# Side-chain changes in a nanobody against a bacterial dUTP diphosphatase

The starting design is a nanobody that sits against a bacterial dUTP diphosphatase using its CDR2, its CDR3 and part of its framework. All structures here are predictions, and every verdict on binding is computed from their interfaces rather than measured.

Target sequence: MQKNDEILYIKRINKFKLPLPAYHKGNGLDLRTSQNITLKPGKKVLVPTGFSIALPKDSIGLIKDRSSLAKKSLHVLAGVIDEDYRGEIGILLINLGKETFHAEKGSRIAQLLILPTKKVKVVEKKKLSLTSRGKNGWGSSGLS

Starting nanobody: EVQLVESGGGLVQAGGSLRLSCVASGITVSNAALAWYRQPPGNERDWVATIYEDLTNYADSVKGRFTVSRDNAKNTLYLQMNSLEPEDTATYYCWDWRHGIWGQGTLVTVSS

A model of the two together, with the target as the first chain:
């Protein structure tokens, strides 16, 4: 079983015992707050997770909303973690709703996607080549 | 090289005040995400406050009593602690979020 040439190393910033980030019900690793949160409408907070990470080579981390919190108008700002970042993973969260948001230490606040990167040379052209998809665009299966 | 040096700790009576300082080098305090943590004797480090640009945030246990601020000319982070309680007794640490650097800590003891 080719389990991993894709390993995410994680380091605890302090000694408290929150669960490691893990896949729960999808493709994102759960990120939890290491502190109680109270976030009033219109305000932002930098949520500590208590972890730092070492990303796999040629990857980035992307912190994204959990749908359950997005339904409450909570939104993650920014969230790109570069390959060489070794600081604490923080979640920059904004409350776009009308009610104060509360969460206890250990609550799942966001998710972390690990994505491959591609570096490119940017070249301007006057015309771009056509593709086999043309204006029909969506090659997802044709099974229907 | 990032370095953080805390000072200003000491013995204080309950109800009293202290101001802690964290002098930074190797970073510009005005642009950094910085935090204060504290470690009570025999316990884990607890988050106290964060400052990042114009954003400040405080642990519930210290709201209204503690204030974090910066002096950019001195490249220094402050923690003003008022109405101190015995439960505030701890070693207080400055934390550079981005570089993962702790200071050496300064001990605050609040006696009843």
């Amino acid at each position: 079983m080719q389990k991993n040439d894709e390993i995410l190393y994680i380091k605890r910033i302090n000694k408290f015992k929150l669960p490691l980030p893990a896949y729960h019900k999808g493709n994102g690793l759960d990120l939890r707050t290491s502190q109680n949160i109270t976030l009033k409408p219109g305000k932002k907070v930098l949520v500590p997770t208590g972890f730092s990470i070492a990303l796999p080579k040629d990857s980035i981390g992307l912190i994204k909303d959990r749908s359950s919190l997005a339904k409450k108008s909570l939104h993650v700002l920014a969230g790109v973690i570069d390959e060489d970042y070794r600081g604490e993973i923080g979640i920059l969260l904004i409350n776009l709703g009308k009610e104060t948001f509360h969460a206890e230490k250990g609550s799942r606040i966001a998710q972390l996607l690990i994505l491959p990167t591609k570096k490119v040379k940017v070249v301007e052209k006057k015309k771009l080549s056509l593709t086999s998809r043309g204006k029909n665009g969506w090659g997802s299966s044709g099974l229907s | 090289e990032v370095q953080l040096v805390e000072s200003g700790g000491g013995l204080v009576q309950a109800g009293g005040s202290l101001r802690l300082s964290c002098v930074a080098s190797g970073i510009t305090v005005s642009n950094a995400a910085l935090a204060w943590y504290r470690q009570p004797p025999g316990n884990e480090r607890d988050w106290v406050a964060t400052i990042y640009e114009d954003l400040t945030n405080y642990a519930d246990s210290v709201k209204g009593r503690f204030t974090v601020s910066r002096d950019n000319a001195k490249n220094t982070l402050y923690l003003q602690m008022n109405s101190l309680e015995p439960e505030d007794t701890a070693t207080y640490y400055c934390w550079d979020w981005r570089h993962g650097i702790w200071g050496q800590g300064t001990l605050v003891t609040v006696s009843s």

Numbering is sequential along each chain and follows no antibody scheme. In the binder's CDR2, Leu55 and Asn57 rest on a target strand at Lys44 and Val45. In CDR3, Trp97 covers target Leu46, Val47, Pro48, Glu88 and Gly90, while the backbones of Trp97 and Arg98 hydrogen bond to the target's loop at Glu88 and Gly87. Binder Trp95 also hydrogen bonds to Glu88 and, like framework Trp102, leans on target Ile13. Elsewhere in the framework, Trp47 meets target Gln35, and Glu44 bonds to the backbone of target Phe16.

Each variant changes the binder and is compared with the baseline, the best design up to that point.

## CDR3 and the neighbouring CDR2 contacts

The first variant changes Gly100, which only grazes target Gly87, to Arg. This is predicted to diminish binding sharply, and no reliable pose emerges. A long, charged side chain may be hard to fit so near the target's loop. The baseline stays.

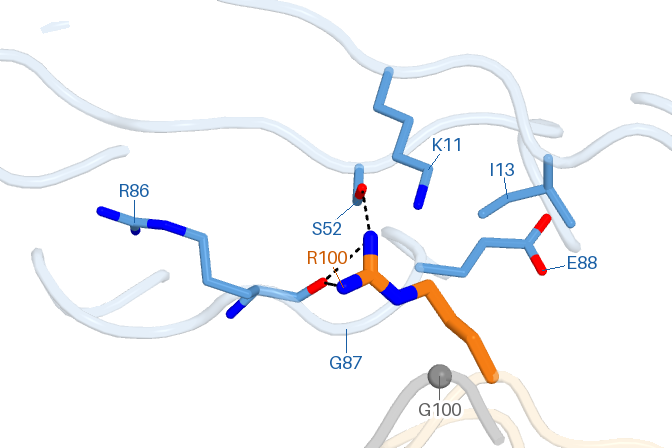
Gly100 to Arg near target Ile13, Arg86, Gly87 and Glu88, with the old side chain gray, the new one orange and target residues blue. These views use one predicted model apiece and draw its polar contacts as dashes; the text goes by what most predictions agree on, which may be fewer bonds.

Leu55, which rests against target Lys44, goes to Val. The modelled interaction is essentially unchanged. Val touches both Lys44 and Val45, and binder Asn57 gains a hydrogen bond to the backbone of target Leu46. The added contacts bring no net benefit, so Leu is kept.

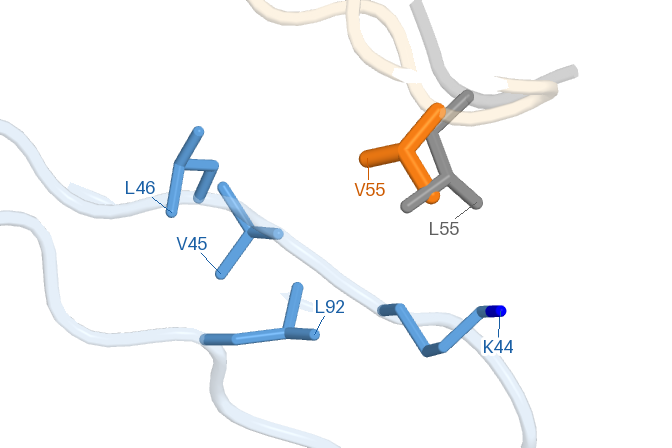
Leu55 to Val beside target Lys44, Val45, Leu46 and Leu92.

Next come Arg98 to Asn and Gly100 to Tyr together. Arg98 shares a backbone hydrogen bond with target Gly87, which Gly100 brushes. The predicted effect is negative, and the placement of the binder becomes uncertain. Bulk at 100 is again a suspect, though Asn98 may contribute. Neither change is kept.

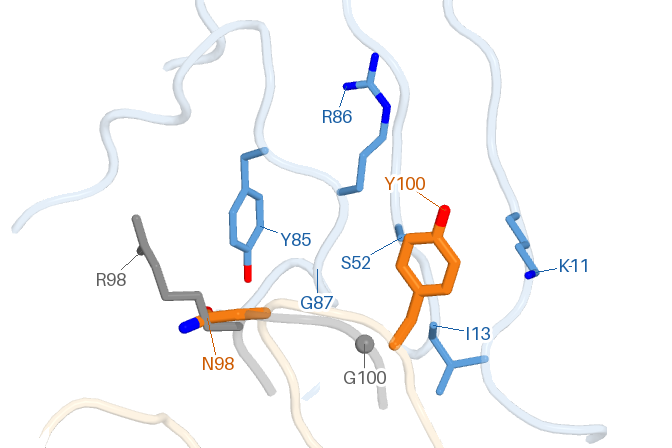
Arg98 to Asn and Gly100 to Tyr near target Tyr85, Arg86 and Gly87.

Another variant pairs Trp97 to Met with Gly100 to Ala. The Trp spans the target from Leu46 and Pro48 to Glu88 and Gly90, while the Gly makes only its light contact with Gly87. The pair is predicted to boost binding and becomes the baseline. Met keeps Leu46, Glu88 and the backbone-to-backbone bond with Glu88, but gives up Trp's other contacts. Ala lightly touches target Arg86 and Gly87. Flexible Met may settle more easily than a rigid ring, and Ala may steady the loop, but the credit cannot be divided.

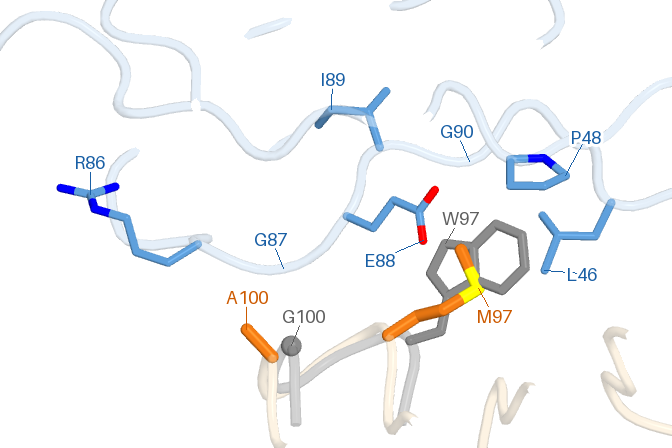
Trp97 to Met and Gly100 to Ala among target Leu46, Pro48, Arg86, Gly87 and Glu88.

Tyr52 to Val is tried with Met97 to Phe. In this baseline both old residues lie against target Leu46, and Met also holds Glu88. Together the changes are expected to hurt. Phe retains Met's contacts and adds target Pro48, and binder Thr50 now meets Leu46, but Val has no lasting contact with the target. Losing the Tyr ring could be the cost, though Phe may share the blame. The baseline stands.

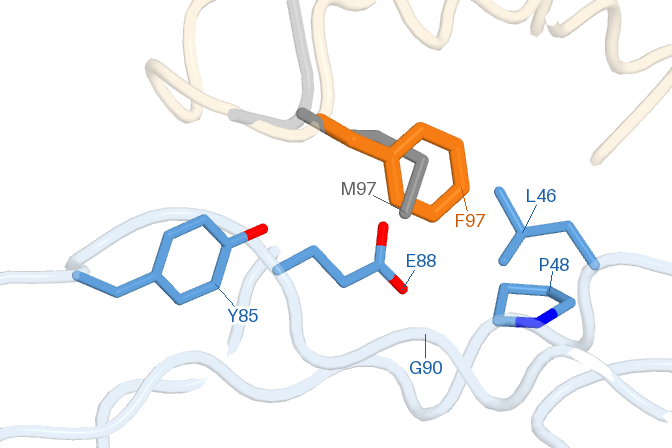
Met97 to Phe against target Leu46, Pro48, Tyr85 and Glu88.

Arg98, now resting on target Tyr85, changes to Ile. Predicted binding stays about level. Ile also lies on Tyr85 and makes the backbone hydrogen bond to target Gly87. Because that bond needs no particular side chain, Arg's charge seems dispensable here. With nothing gained, Arg remains.

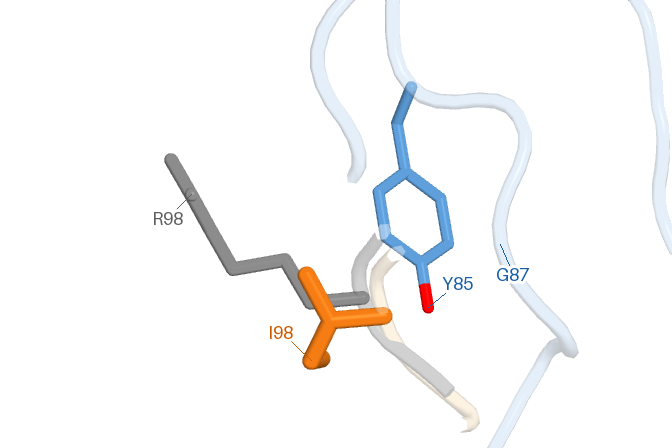
Arg98 to Ile next to target Tyr85 and Gly87.

Met97 to Gln comes with Ala100 to Val. Met contacts target Leu46 and Glu88, and Ala skims Arg86 and Gly87. The modelled interaction gets weaker. Gln keeps its hold on Glu88 but loses Leu46, plausibly because an amide is a poor partner for a hydrophobic side chain. Val presses on target Ile13 and Gly87, while binder Trp102 loses Ile13, which suggests crowding. Either could matter, and both are dropped.

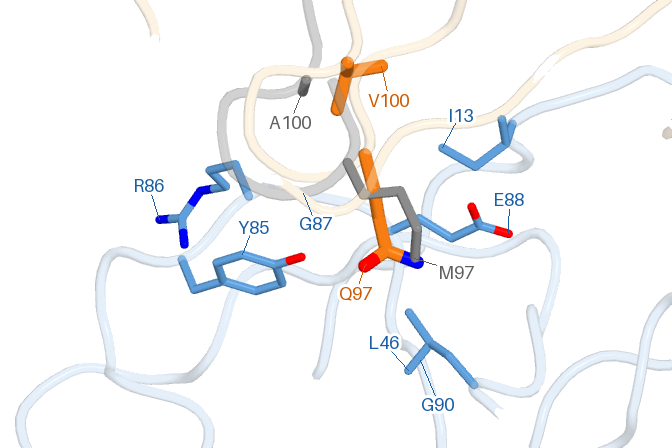
Met97 to Gln and Ala100 to Val near target Ile13, Leu46, Gly87 and Glu88.

## Along the target strand from Lys44 to Leu46

Asn57, which sits against target Val45, changes to Asp. This is predicted to improve binding, and Asp57 joins Met97 and Ala100 in the baseline. Asp keeps the Val45 contact. Farther away, binder Met97 reaches target Pro48, and Trp102 trades its packing against target Ile13 for a hydrogen bond to that residue's backbone. The negative charge might suit a surface that includes target Lys44, but no salt bridge appears, and the local contacts do not explain the gain.

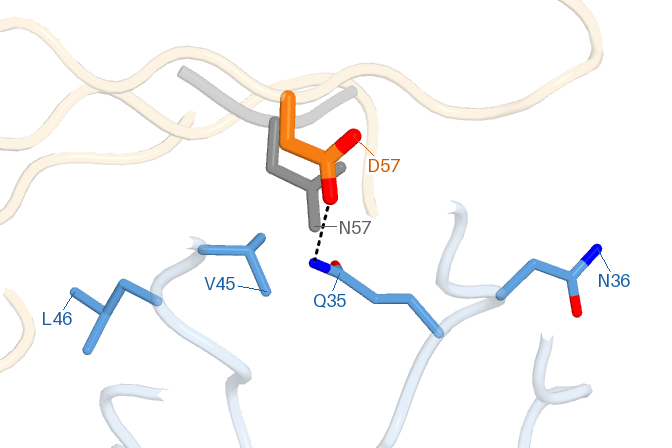
Asn57 to Asp near target Gln35, Asn36, Val45 and Leu46.

Leu55 to Arg is combined with Met97 to Trp. Leu lies along target Lys44, and Met covers Leu46, Pro48 and Glu88. The predicted effect is strongly negative, with no trustworthy pose, so the baseline holds. Arg would put a positive charge beside Lys44. Trp97 sat in a defined interface in the starting design, which makes Arg the likelier culprit without isolating it.

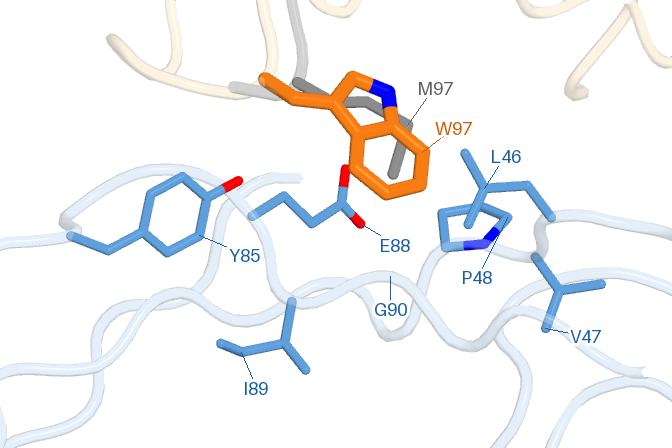
Met97 to Trp among target Leu46, Val47, Pro48, Glu88 and Gly90.

A single change takes Leu55, the partner of target Lys44, to Phe. It is expected to hurt a great deal and is discarded. The ring spreads over Lys44, Val45 and Leu46, yet the binder's framework loses both Tyr37's packing against target Ile13 and Trp102's hydrogen bond to it. Extra bulk here may shift the whole nanobody and loosen its other edge.

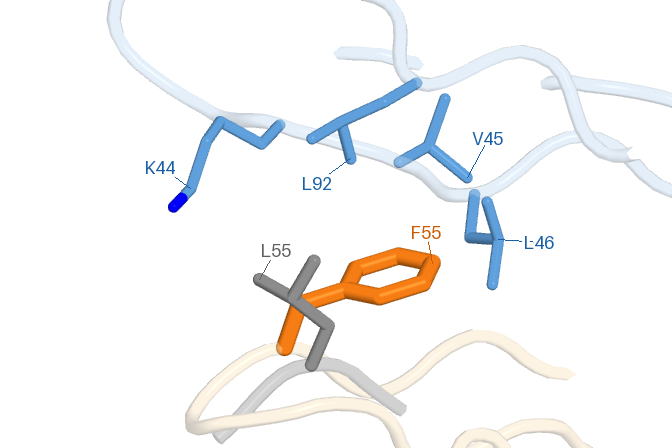
Leu55 to Phe over target Lys44, Val45, Leu46 and Leu92.

In CDR1, Ala33 makes glancing contact with target Leu46 and is changed to Asn. This is predicted to impair binding severely, leaving no dependable placement. A larger, polar group probably fits badly beside that hydrophobic side chain, so Ala stays.

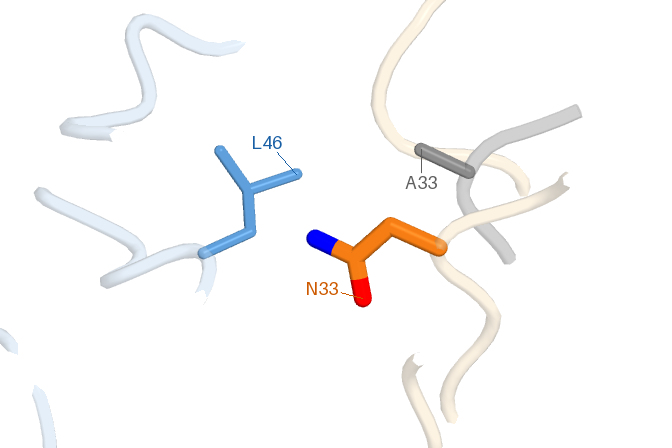
Ala33 to Asn beside target Leu46.

Leu55 to Tyr is paired with Trp95 to Lys. Leu contacts target Lys44, while Trp leans on Ile13 and hydrogen bonds to Glu88. The modelled interaction gets much weaker, and the pose is unresolved. Tyr brings the same kind of bulk as Phe. Lys could in principle pair with Glu88, but it lacks Trp's broad face for Ile13. Either change could be responsible, and neither goes forward.

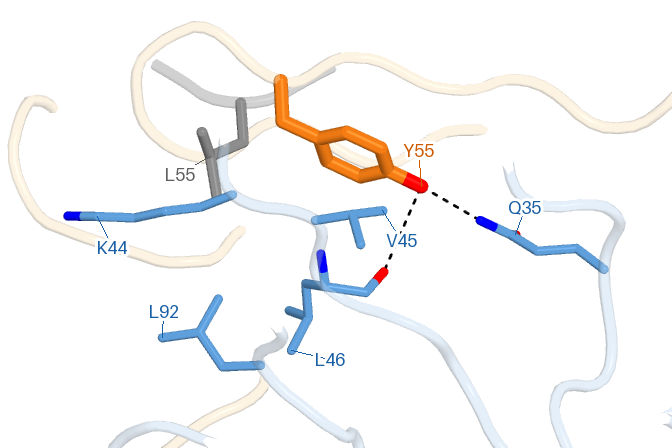
Leu55 to Tyr near target Gln35, Lys44, Val45 and Leu46.

Asp57, against target Val45, goes to Ser. The change is predicted to diminish binding. Ser only skims Val45 and Leu46, and binder Tyr37 loses target Ile13. Ser is shorter than Asp and, like the original Asn, uncharged, so both reach and charge may count. Asp is retained.

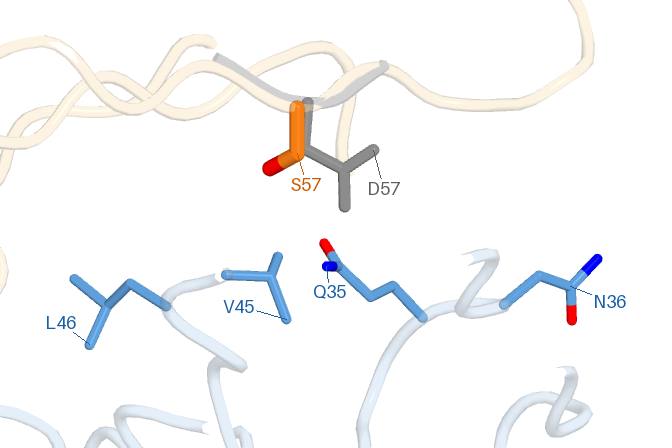
Asp57 to Ser near target Gln35, Asn36, Val45 and Leu46.

## Around target Leu46 and Tyr85

Tyr52 to Lys is tried alongside Arg98 to His. Tyr rests on target Leu46, and Arg's backbone bonds to Gly87. The pair is expected to hurt badly. His preserves that bond and touches target Tyr85, whereas Lys hardly reaches Leu46. Binder Tyr37 also loses target Ile13, and binder Asp60 loses a hydrogen bond to target Asn36. The pattern points toward Lys52 as a poor cover for Leu46, though it is not tested alone. The baseline is unchanged.

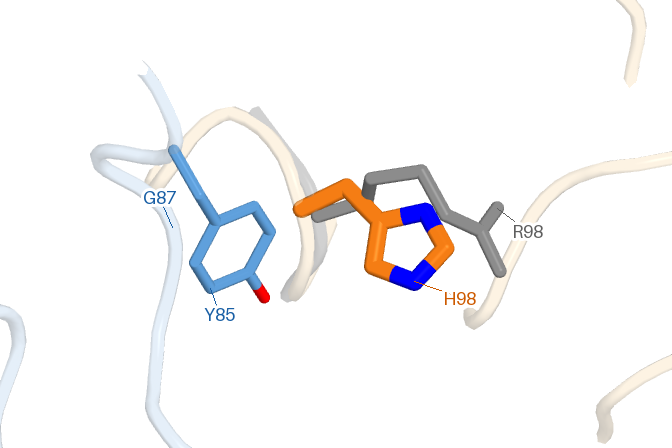
Arg98 to His next to target Tyr85 and Gly87.

From the same contacts with target Leu46 and Gly87, Tyr52 goes to Leu and Arg98 to Ile. Here the predicted effect is heavily negative, and the pair is set aside. Leu still touches Leu46, Ile keeps the Gly87 bond and meets Tyr85, and binder Trp102 regains packing against target Ile13. These contacts do not account for the loss. Ile98 was neutral on an earlier baseline, so suspicion falls on Leu52: hydrophobicity alone may not replace the Tyr ring.

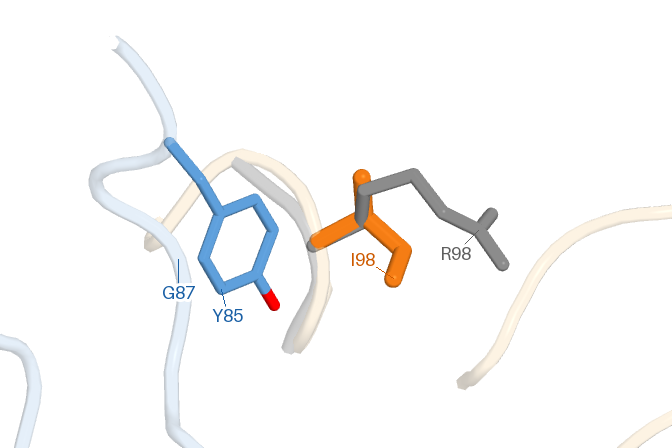
Arg98 to Ile beside target Tyr85 and Gly87.

Tyr52, lying on target Leu46, changes to His on its own. The modelled interaction weakens, so Tyr stays. His maintains the Leu46 contact, but its smaller, more polar ring probably covers that side chain less well.

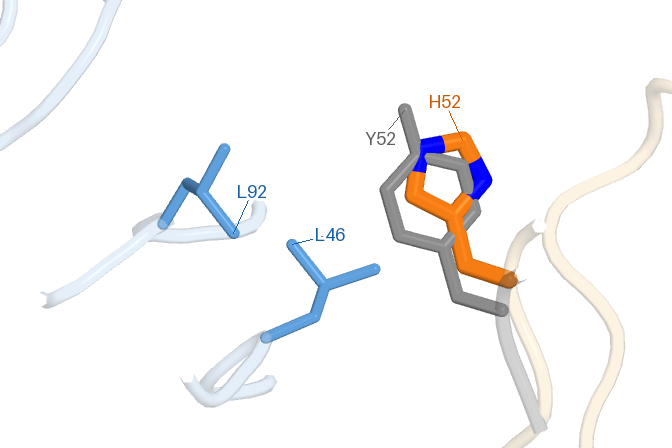
Tyr52 to His against target Leu46 and Leu92.

Another variant takes Tyr52, with its Leu46 contact, to Arg. This is predicted to impair binding greatly, and no convincing pose is found. As with Lys, a flexible, charged chain seems a poor substitute for an aromatic ring on this hydrophobic patch. The change is not kept.

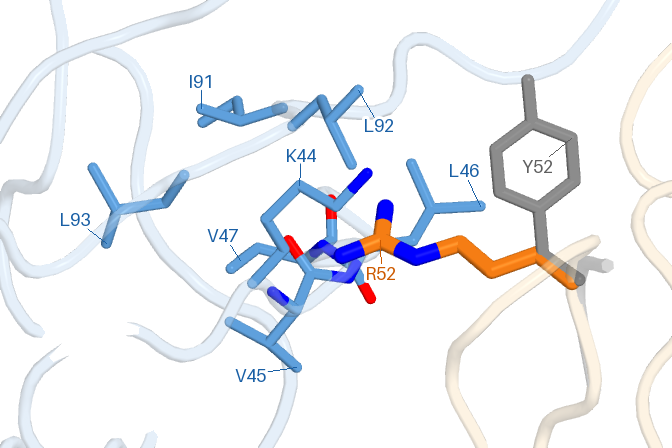
Tyr52 to Arg, laid onto the earlier design's pose, near target Lys44, Val45, Leu46 and Leu92.

Leu55, still against target Lys44, goes to Val again, now with Asp57, Met97 and Ala100 present. On this baseline it is expected to hurt, and Leu remains. Val touches Lys44 and Val45 as before, but binder Tyr37 loses target Ile13, and the hydrogen bond that Asn57 gained earlier does not appear with Asp. The effect of shortening this side chain apparently depends on the rest of the binder.

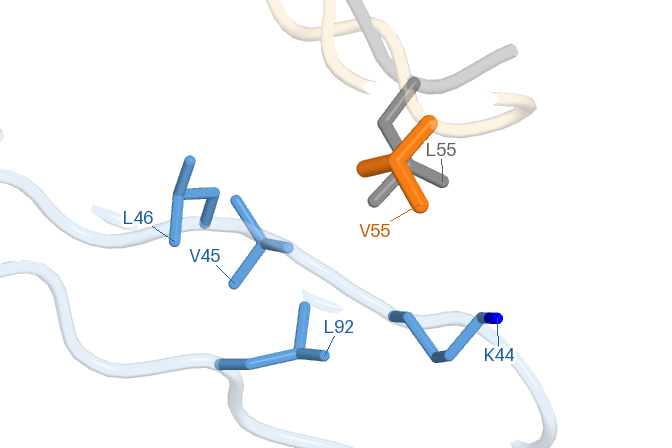
Leu55 to Val near target Lys44, Val45, Leu46 and Leu92.

## The whole interface

The best design overall carries Asn57 to Asp, Trp97 to Met and Gly100 to Ala. It is predicted to bind far better than the start, and its interface is modelled with confidence.

Final nanobody: EVQLVESGGGLVQAGGSLRLSCVASGITVSNAALAWYRQPPGNERDWVATIYEDLTDYADSVKGRFTVSRDNAKNTLYLQMNSLEPEDTATYYCWDMRHAIWGQGTLVTVSS

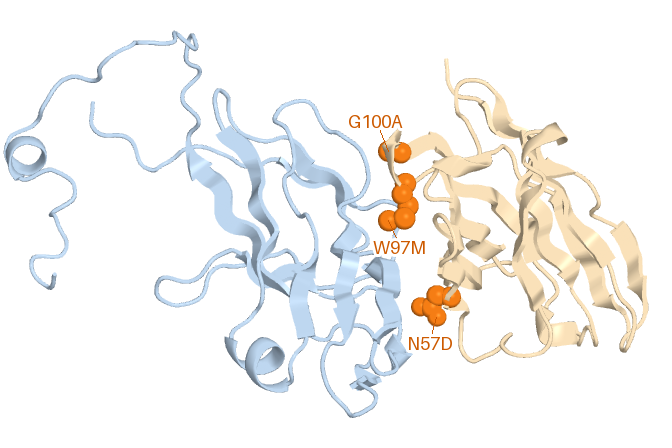
The final complex, with the target pale blue, the binder pale orange and the side chains that differ from the start as orange spheres.

The predictions favor a binder that covers target Leu46 with an aromatic Tyr52 and a flexible, hydrophobic residue at 97, where Met also reaches Pro48 and Glu88. Along the same target strand, they favor Leu55 against Lys44 and Asp57 against Val45. The backbones of binder residues 97 and 98 hold target Glu88 and Gly87, and the side chain at 98 appears less critical, since Ile can stand in for Arg. Binder positions 33 and 100 look best kept small, with Ala at each.

At the other edge, target Ile13 is held by binder Tyr37, Trp95 and Trp102, with Trp95 also bonding to Glu88. Framework Glu44, Arg45, Trp47 and Asp60 complete the interface at target Lys15, Asn14, Gln35 and Asn36, respectively, though these positions are not varied.

The predictions argue against replacing Tyr52, adding polar or positive groups beside target Leu46, placing an aromatic ring at 55, or putting bulk at 100. More contacts at one position do not ensure stronger predicted binding, especially when the framework loses its hold on target Ile13.